The target is a bacterial CYTH domain protein.

Target sequence: MEIERKFLLKGDDWRSRILSSIEIKQGYISDVPERTVRIRITQNKAWLTIKGTTKGIKREEFEFEICKADAEKMLVVFCDNNKIIKTRHIVKHQNRTWEIDEFEGKLKGLIIAETELESENEVIELPEWLGKEVSYDSRYFNSNLIKETFTDEGFS

Starting nanobody, numbered sequentially along the chain: QVQLQESGGGLVQPGGSLRLSCAASGSTISDLFVGWYRQVPGKERELVATINARGSTNFADSARGRFTISRGNAKNTVYLQMNNLKPEDTAVYYCWSYDLDRGSKDTWGQGTQVTVSS

In silico complex, binder last:
């Protein structure tokens, strides 16, 4: 089970707080909302992830480490133009880890902050550098972002 | 699943030194973003030091110049060397980790007590 909240960013103050970063290349074998199938490649590892339908801010998630060579081939064979490239930055605010994804390519300019919750009703303190919450806006799901182009004016 | 076990805490006089250890199981420590936090009763945990998978370190101002953080990959362990200890360093010290490749929830150890007094 994955429970997360998502936000846009406000300003650049979060950049001085970055503790670590990693480049992510991912693609979708299936973008069907009820059963997304994702290949994700990082510098050291690769993952196959299957996710179910989002209900509120929750969704079922199953994740399997796979051979990186196989993952690269799967991206080429099965994921065509359904790819996302992004840099994930790790920022701590008090005791909470925030993942800040900075997108590339046709999504360049889009930056999304995420944090994972223990429960839907968990109360969290929001950093001042967060902007609008987009947790309930399906356009910001990575599986839907593959269909979008981001510009200075926003999507499409 | 990653598990973390701290050790090396104890009682020490002001000006003394301690070396804390954080042993990982269920994952390779060199793949993790690892840190040390400390907590005084009645206060929130505060970050002390971090080391990322590439070996880059960060320190809180209170620790900079006195503490060092390092990784012993052969023992799957991260170390916090604490020198020139002061009474205000008295706290429970917690090891923390985050798996950047997987992007899962934080993992915390159970903590080890450090007491600096005469």
């Amino acid at each position: 089970m994955e429970i997360e909240r998502k936000f846009l960013l406000k300003g650049d103050d979060w950049r001085s707080r970055i503790l670590s970063s990693i480049e992510i290349k991912q693609g979708y074998i299936s973008d069907v909302p009820e059963r997304t199938v994702r290949i994700r490649i990082t510098q050291n590892k690769a993952w196959l992830t299957i996710k179910g339908t989002t209900k509120g801010i929750k969704r079922e998630e199953f994740e399997f480490e796979i051979c990186k060579a196989d993952a690269e081939k799967m991206l080429v064979v099965f994921c065509d133009n359904n790819k996302i490239i992004k840099t994930r930055h790790i920022v701590k605010h008090q005791n909470r880890t925030w993942e800040i994804d900075e997108f590339e390519g046709k999504l360049k300019g889009l930056i999304i902050a995420e944090t994972e919750l223990e429960s839907e009703n968990e109360v969290i303190e929001l950093p001042e550098w967060l902007g609008k919450e987009v947790s309930y806006d399906s356009r910001y799901f990575n599986s839907n972002l593959i269909k979008e182009t981001f510009t200075d004016e926003g999507f499409s | 699943q990653v598990q973390l076990q701290e050790s090396g805490g104890g009682l020490v006089q002001p000006g003394g030194s301690l070396r804390l250890s954080c042993a990982a199981s269920g994952s390779t420590i060199s793949d993790l973003f690892v840190g040390w936090y400390r907590q005084v009763p009645g206060k929130e945990r505060e970050l002390v030091a971090t080391i990322n998978a590439r070996g880059s370190t960060n320190f809180a101002d209170s620790a900079r110049g006195r503490f060092t953080i390092s990784r012993g990959n052969a023992k799957n362990t991260v170390y916090l060397q604490m020198n020139n200890l002061k009474p205000e360093d008295t706290a429970v010290y917690y090891c923390w980790s985050y798996d950047l490749d997987r992007g899962s929830k934080d993992t915390w150890g159970q903590g080890t007590q450090v007491t600096v007094s005469s």

All structures and binding outcomes here are computed predictions, not measurements.

## Variant 1

R54Y+L100M+S104V has a neutral predicted effect, so the starting design remains the incumbent. In CDR2, Tyr54 keeps arginine's hydrogen bond to target Gln43 and also rests against Gln43 and Asn44. In CDR3, Met100 adds target Ser21 to leucine's contacts with Ser20, Ile22 and Ile90, while position 104 still only grazes target Glu116. Losses may offset these gains: binder Phe33 leaves target Ile90, and binder Asp101 loses its backbone hydrogen bond to target Trp47.

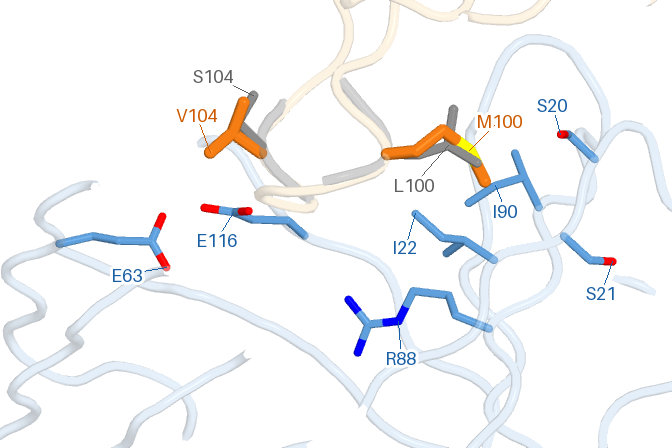
L100M and S104V with target Ser20, Ile22, Ile90 and Glu116, showing old side chains in gray, new ones in orange and target residues in blue. In every panel, a dashed line is a polar contact in that particular model; the text follows the consensus of the predictions, so the two can differ.

## Variant 2

With L100V alone, the predicted effect is again neutral, and the incumbent stays. The shorter CDR3 side chain gives up target Ser20 but still meets Ile22 and Ile90. Leucine, methionine and valine all reach these isoleucines, which suggests that covering them matters more than side-chain length.

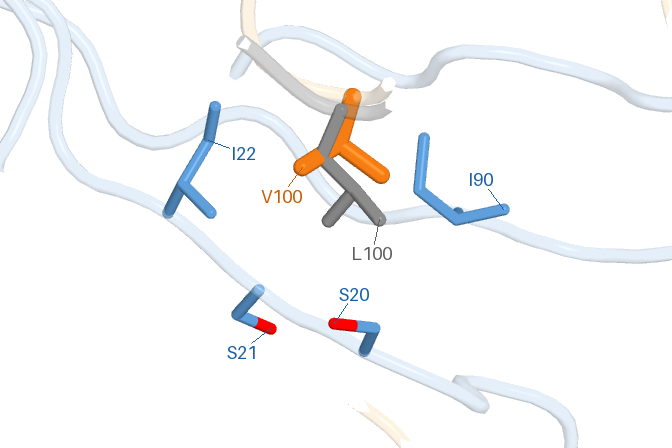
L100V beside target Ser20, Ser21, Ile22 and Ile90.

## Variant 3

The predicted effect of D31E+F33W+R102M is strongly negative. In the incumbent's CDR1, Asp31 forms a salt bridge with target Lys45 and Phe33 lies against target Leu19, Ser20 and Ile90, while Arg102 in CDR3 leans on target Trp47. The variant cannot be placed reliably on the target, so there are no new contacts to compare. Tryptophan may be too bulky, but no swap can be singled out.

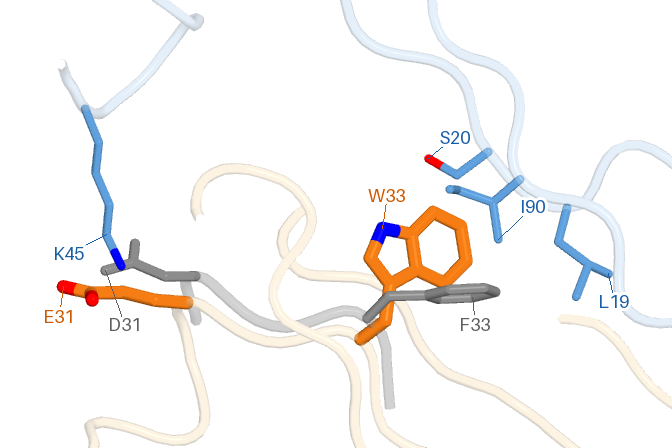
F33W and D31E with target Leu19, Ser20, Lys45 and Ile90.

## Variant 4

F33L has a strongly positive predicted effect and becomes the incumbent. Leu33 in CDR1 touches the same target residues as phenylalanine did: Leu19, Ser20 and Ile90. Elsewhere, binder Asn52 gains a hydrogen bond to the target backbone at Leu19, and binder Asp101 gains one at Asn44, although the salt bridge from binder Asp31 to target Lys45 goes. A smaller, more flexible hydrophobic side chain probably lets the surrounding loops settle better.

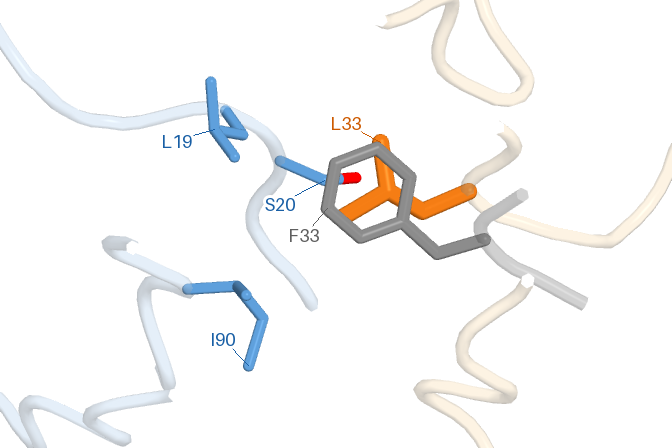
F33L against target Leu19, Ser20 and Ile90.

## Variant 5

For N52H, in CDR2, the predicted effect is strongly negative. Histidine hydrogen-bonds to target Ser20, replacing asparagine's bond to the Leu19 backbone. Binder Leu33 also comes off target Leu19 and Ile90, and binder Asn58 leaves that same leucine. The larger ring seems to pry this hydrophobic patch open, and contacts gained by binder Arg54 and Lys105 do not compensate.

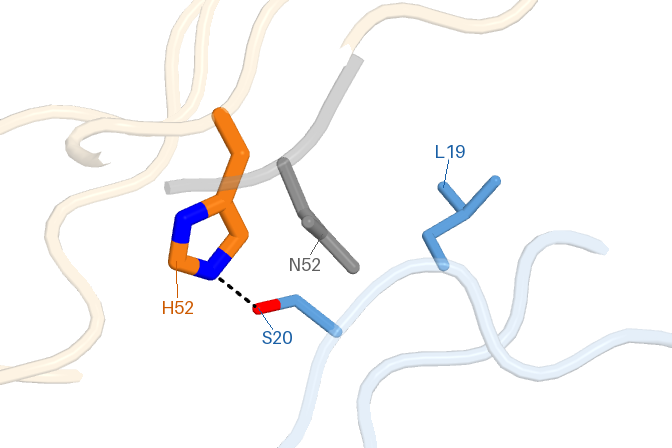
N52H next to target Leu19 and Ser20.

## Variant 6

T28D is neutral in its predicted effect and is not kept. Neither threonine nor aspartate at this CDR1 position makes a lasting contact with the target, so the added charge presumably has little to attract or repel.

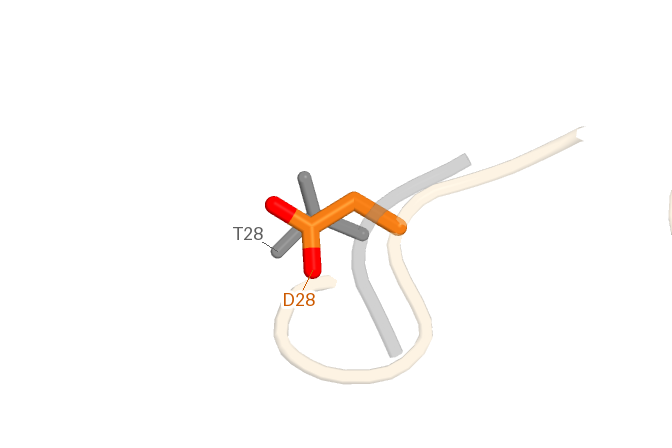
T28D, with no target residue close enough to draw.

## Variant 7

D31E+L100V+D101E has a positive predicted effect, and all three swaps join Leu33 in the incumbent. In CDR1, Asp31 only brushed target Asn44, whereas the longer Glu31 forms a salt bridge with target Lys45. In CDR3, Val100 keeps target Ile22 and Ile90 while releasing Ser20 and Ser21.

Binder Glu101 preserves the hydrogen bonds to target Thr42 and Asn44 and to the backbone of Gln43 and Asn44, but drops aspartate's contacts with Lys45 and Trp47. Binder Lys105 also gains a salt bridge to target Glu118. Better charge pairing is a plausible explanation, though the credit belongs to the combination.

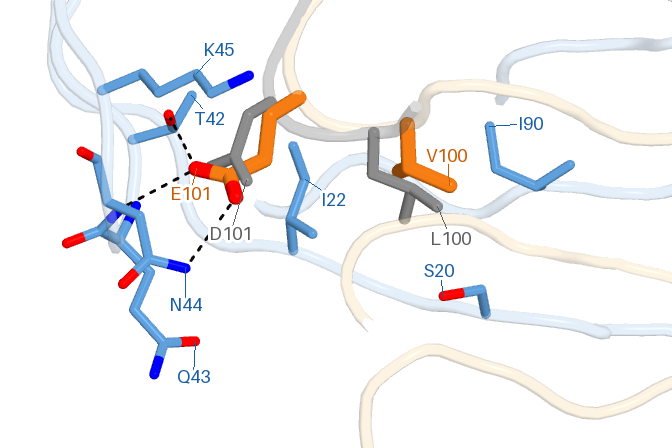
D101E and L100V with target Ile22, Thr42, Gln43, Asn44 and Ile90.

## Variant 8

The predicted effect of A53S is neutral, leaving the incumbent in place. Although it neighbors binder Asn52 in CDR2, this position has no stable target contact before or after, so the new hydroxyl apparently finds no partner.

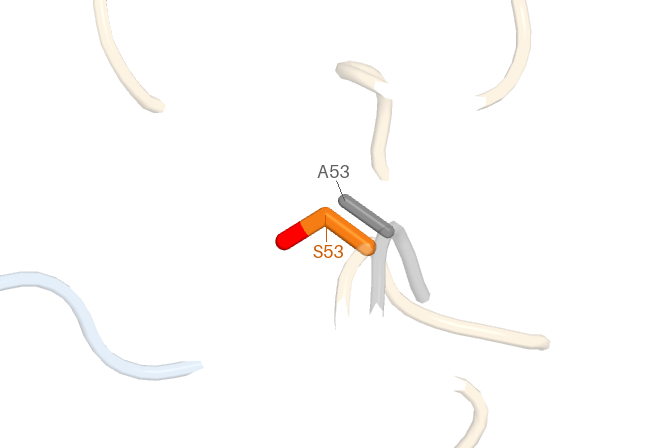
A53S, with no target residue near enough to show.

## Variant 9

Y98K+K105G+D106Y, all in CDR3, gives a strongly negative predicted effect. Tyr98 lay across target Ile90 and Thr97 and hydrogen-bonded to Glu99, while lysine offers only a salt bridge to that glutamate. Binder Gly105 loses the pairing with target Glu118. Binder Tyr106 keeps the hydrogen bond to target Thr97 but not the salt bridge to Lys92, which also loses contact with binder Trp96. The new charge pair seems a poor trade, but the blame cannot be divided among the swaps.

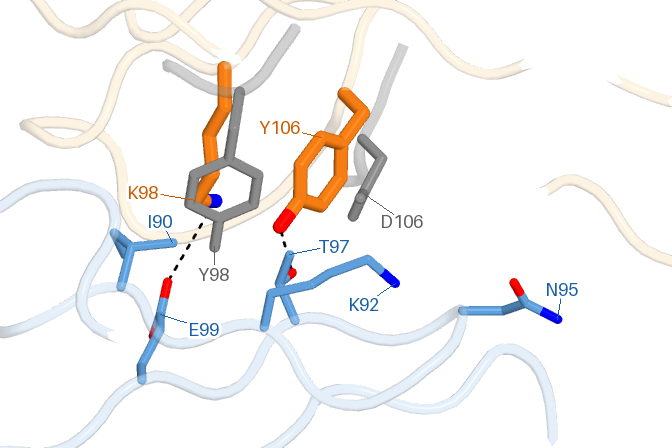
Y98K and D106Y with target Ile90, Lys92, Thr97 and Glu99.

## Variant 10

For E101D+K105R+D106E, the predicted effect is negative. These CDR3 swaps preserve charge but alter reach. Asp101 holds only target Thr42, losing glutamate's bonds to Gln43 and Asn44. Binder Arg105 no longer pairs with target Glu118, and binder Glu106 keeps the salt bridge to target Lys92 but loses the hydrogen bond to Thr97. These polar contacts appear to depend on geometry as well as charge.

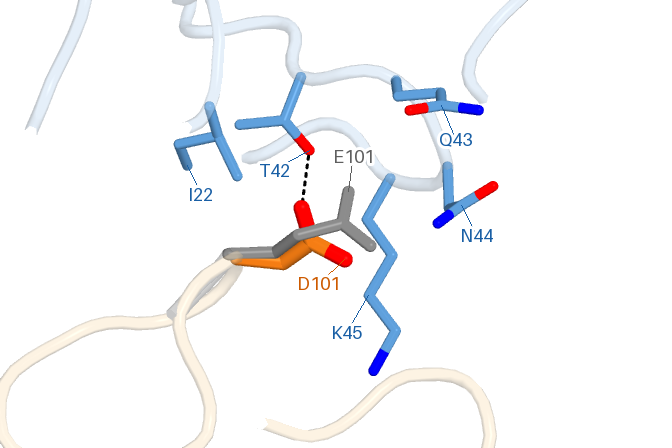
E101D beside target Thr42, Gln43, Asn44 and Lys45.

## Variant 11

On its own, Y98S has a negative predicted effect. Serine makes no lasting target contact, so CDR3 loses both the ring's cover over target Ile90 and Thr97 and the hydrogen bond to Glu99. Tyr37 in the binder framework also loses its hydrogen bond to target Lys92. Tyrosine probably suits this site because it combines a broad nonpolar face with a polar tip.

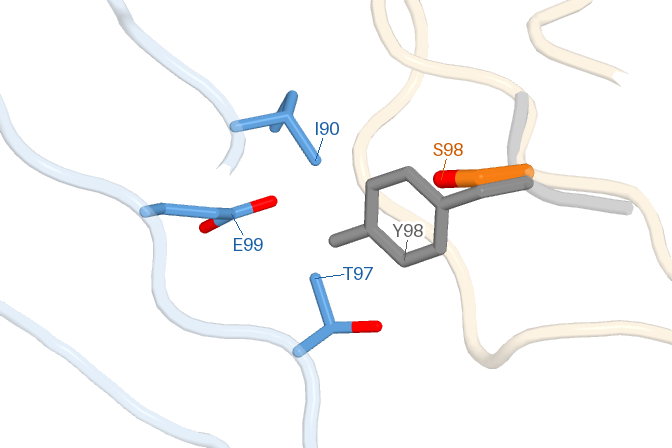
Y98S with target Ile90, Thr97 and Glu99.

## Variant 12

L33S carries a strongly negative predicted effect. Where leucine in CDR1 nestled against target Leu19, Ser20 and Ile90, serine just skims Ser20. Binder Tyr37 and Glu101 also lose hydrogen bonds, to target Lys92 and the Gln43 backbone respectively. Smaller is therefore not always better here, and the patch seems to need enough nonpolar bulk to cover it.

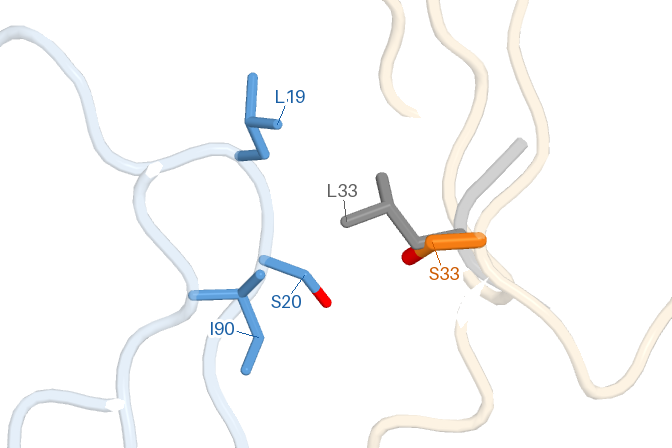
L33S facing target Leu19, Ser20 and Ile90.

## Variant 13

With R54K+Y98K+D106S, the predicted effect is strongly negative. Position 54 in CDR2 goes from no stable contact to a glancing one with target Ser21. In CDR3, Lys98 touches target Ile90 and pairs with Glu99, but lacks tyrosine's contact with Thr97. Binder Ser106 loses aspartate's salt bridge to target Lys92 and its hydrogen bond to Thr97. Target Lys92 also loses its hydrogen bond with binder Tyr37 and its contact with binder Trp96, so disruption around that lysine may contribute.

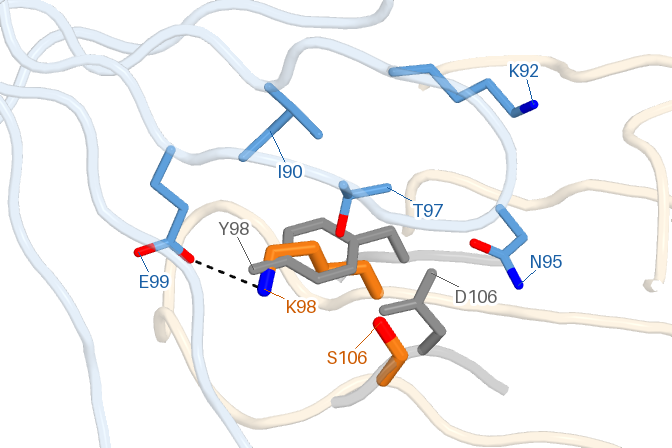
Y98K and D106S near target Ile90, Lys92, Thr97 and Glu99.

## Variant 14

Y98K+E101A+S104R, all in CDR3, has a negative predicted effect. Lys98 again pairs with target Glu99 and leaves Thr97. Binder Arg104 replaces a marginal serine with salt bridges to target Glu61 and Glu63. Binder Ala101 touches target Thr42 and Trp47 and makes a backbone hydrogen bond to Arg40, but glutamate's bonds to the Thr42 to Asn44 loop are gone. The new salt bridges apparently cannot make up for losing that network and the tyrosine ring together.

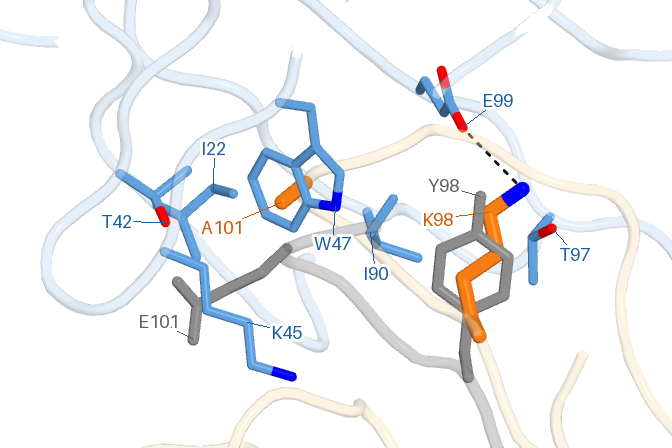
E101A and Y98K with target Thr42, Trp47, Ile90, Thr97 and Glu99.

## Variant 15

R54N comes out neutral in predicted effect, and arginine stays. In this incumbent, Arg54 in CDR2 has no persistent target contact, and neither does asparagine. The starting design's hydrogen bond from here to target Gln43 looks dispensable.

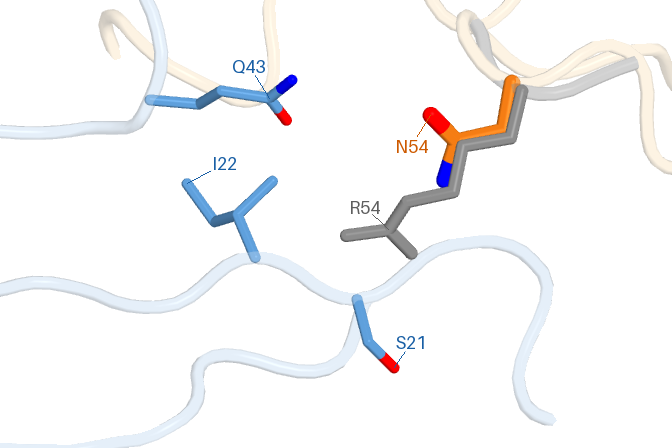
R54N with target Ser21, Ile22 and Gln43.

## Variant 16

The predicted effect of A53T+R54K+K105R is neutral, so none is carried forward. In CDR2, position 53 stays out of contact and Lys54 comes just within reach of target Ser21. In CDR3, Arg105 keeps lysine's salt bridge to target Glu118 and also lies against it. Arginine lost that pairing in variant 10, so its behavior probably depends on the swaps around it.

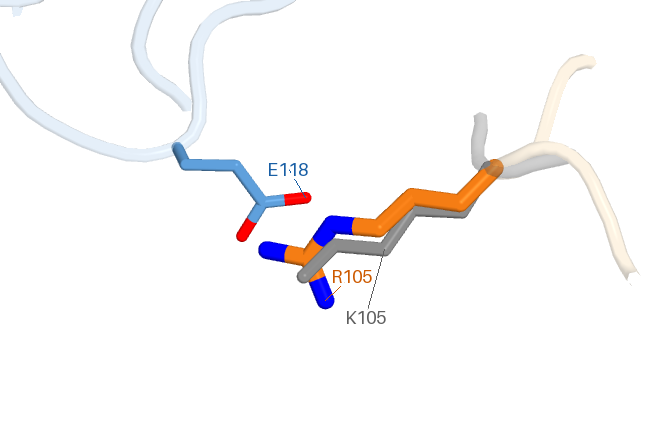
K105R beside target Glu118.

## Variant 17

L33Y+D99N+S104G has a strongly negative predicted effect. Tyr33 in CDR1 keeps target Ser20 but loses Leu19 and Ile90. Target Leu19 also loses its backbone hydrogen bond with binder Asn52 and its contact with binder Asn58. In CDR3, Asn99 gives up a faint contact with target Lys45, and Gly104 gains a backbone hydrogen bond to target Glu99. Crowding by the tyrosine ring would fit the earlier preference for leucine over phenylalanine, though this variant does not isolate it.

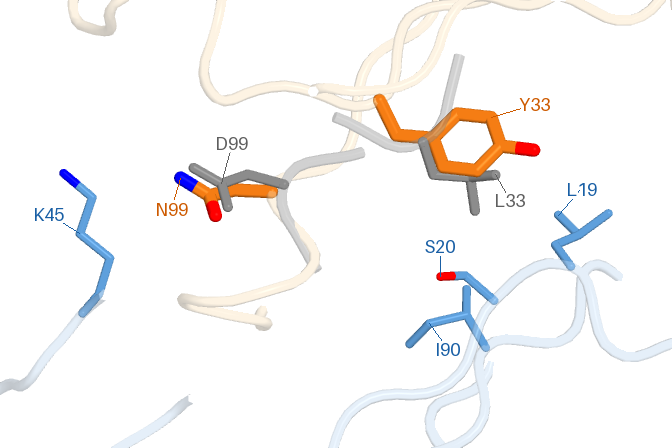
L33Y and D99N with target Leu19, Ser20, Lys45 and Ile90.

## Variant 18

For N52F, the predicted effect is strongly negative. Phenylalanine in CDR2 rests on target Leu19, but its side chain cannot reproduce asparagine's hydrogen bond to that residue's backbone, and the Ser20 contact goes too. Binder Leu33 loses target Ile90, and binder Asn58 loses target Leu19. As with histidine, a ring seems to displace its neighbors where a small amide fits.

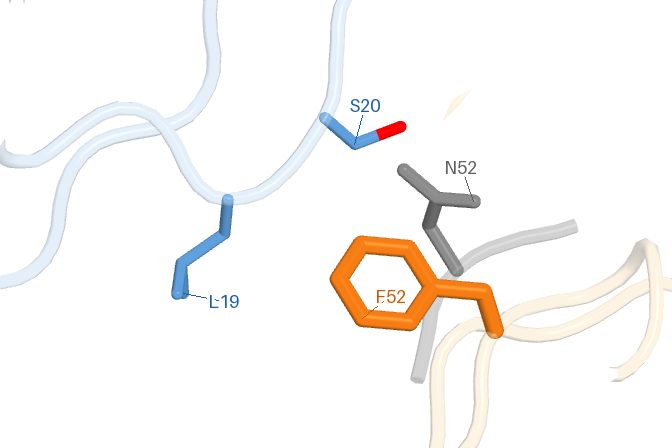
N52F next to target Leu19 and Ser20.

## What the target wants

The best design is variant 7, which carries D31E+F33L+L100V+D101E relative to the start. Their combined predicted effect is strongly positive, and the interface is modeled with confidence.

Final sequence: QVQLQESGGGLVQPGGSLRLSCAASGSTISELLVGWYRQVPGKERELVATINARGSTNFADSARGRFTISRGNAKNTVYLQMNNLKPEDTAVYYCWSYDVERGSKDTWGQGTQVTVSS

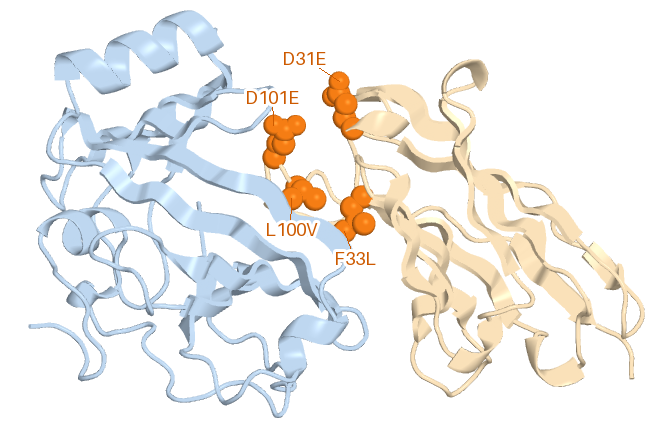
The final complex, with the target in pale blue, the binder in pale orange and side chains that differ from the start as orange spheres.

The clearest preferences lie over the target strands bearing Leu19, Ser20 and Ile90. Here the predictions favor a medium-sized aliphatic side chain, leucine, at binder position 33 and a small amide at position 52 that can bond to the target backbone. They also favor binder Tyr98 spanning target Ile90, Thr97 and Glu99, and either valine or leucine at position 100 against target Ile22 and Ile90.

The polar preferences rest on combined swaps and are less certain. The favored design pairs binder Glu31 with target Lys45, binder Glu101 with the target's Thr42 to Asn44 loop, and a positive side chain at binder position 105 with target Glu118. Binder Asp106 holds target Lys92 and Thr97, with binder Tyr37 and Trp96 also against that lysine.

The predictions argue against rings at binder position 52, serine or aromatics at 33 and serine at 98. Every combination that puts lysine at 98 or replaces Asp106 also fares worse, even when new salt bridges appear. Binder positions 28, 53 and 54 tolerate swaps but show no predicted gain.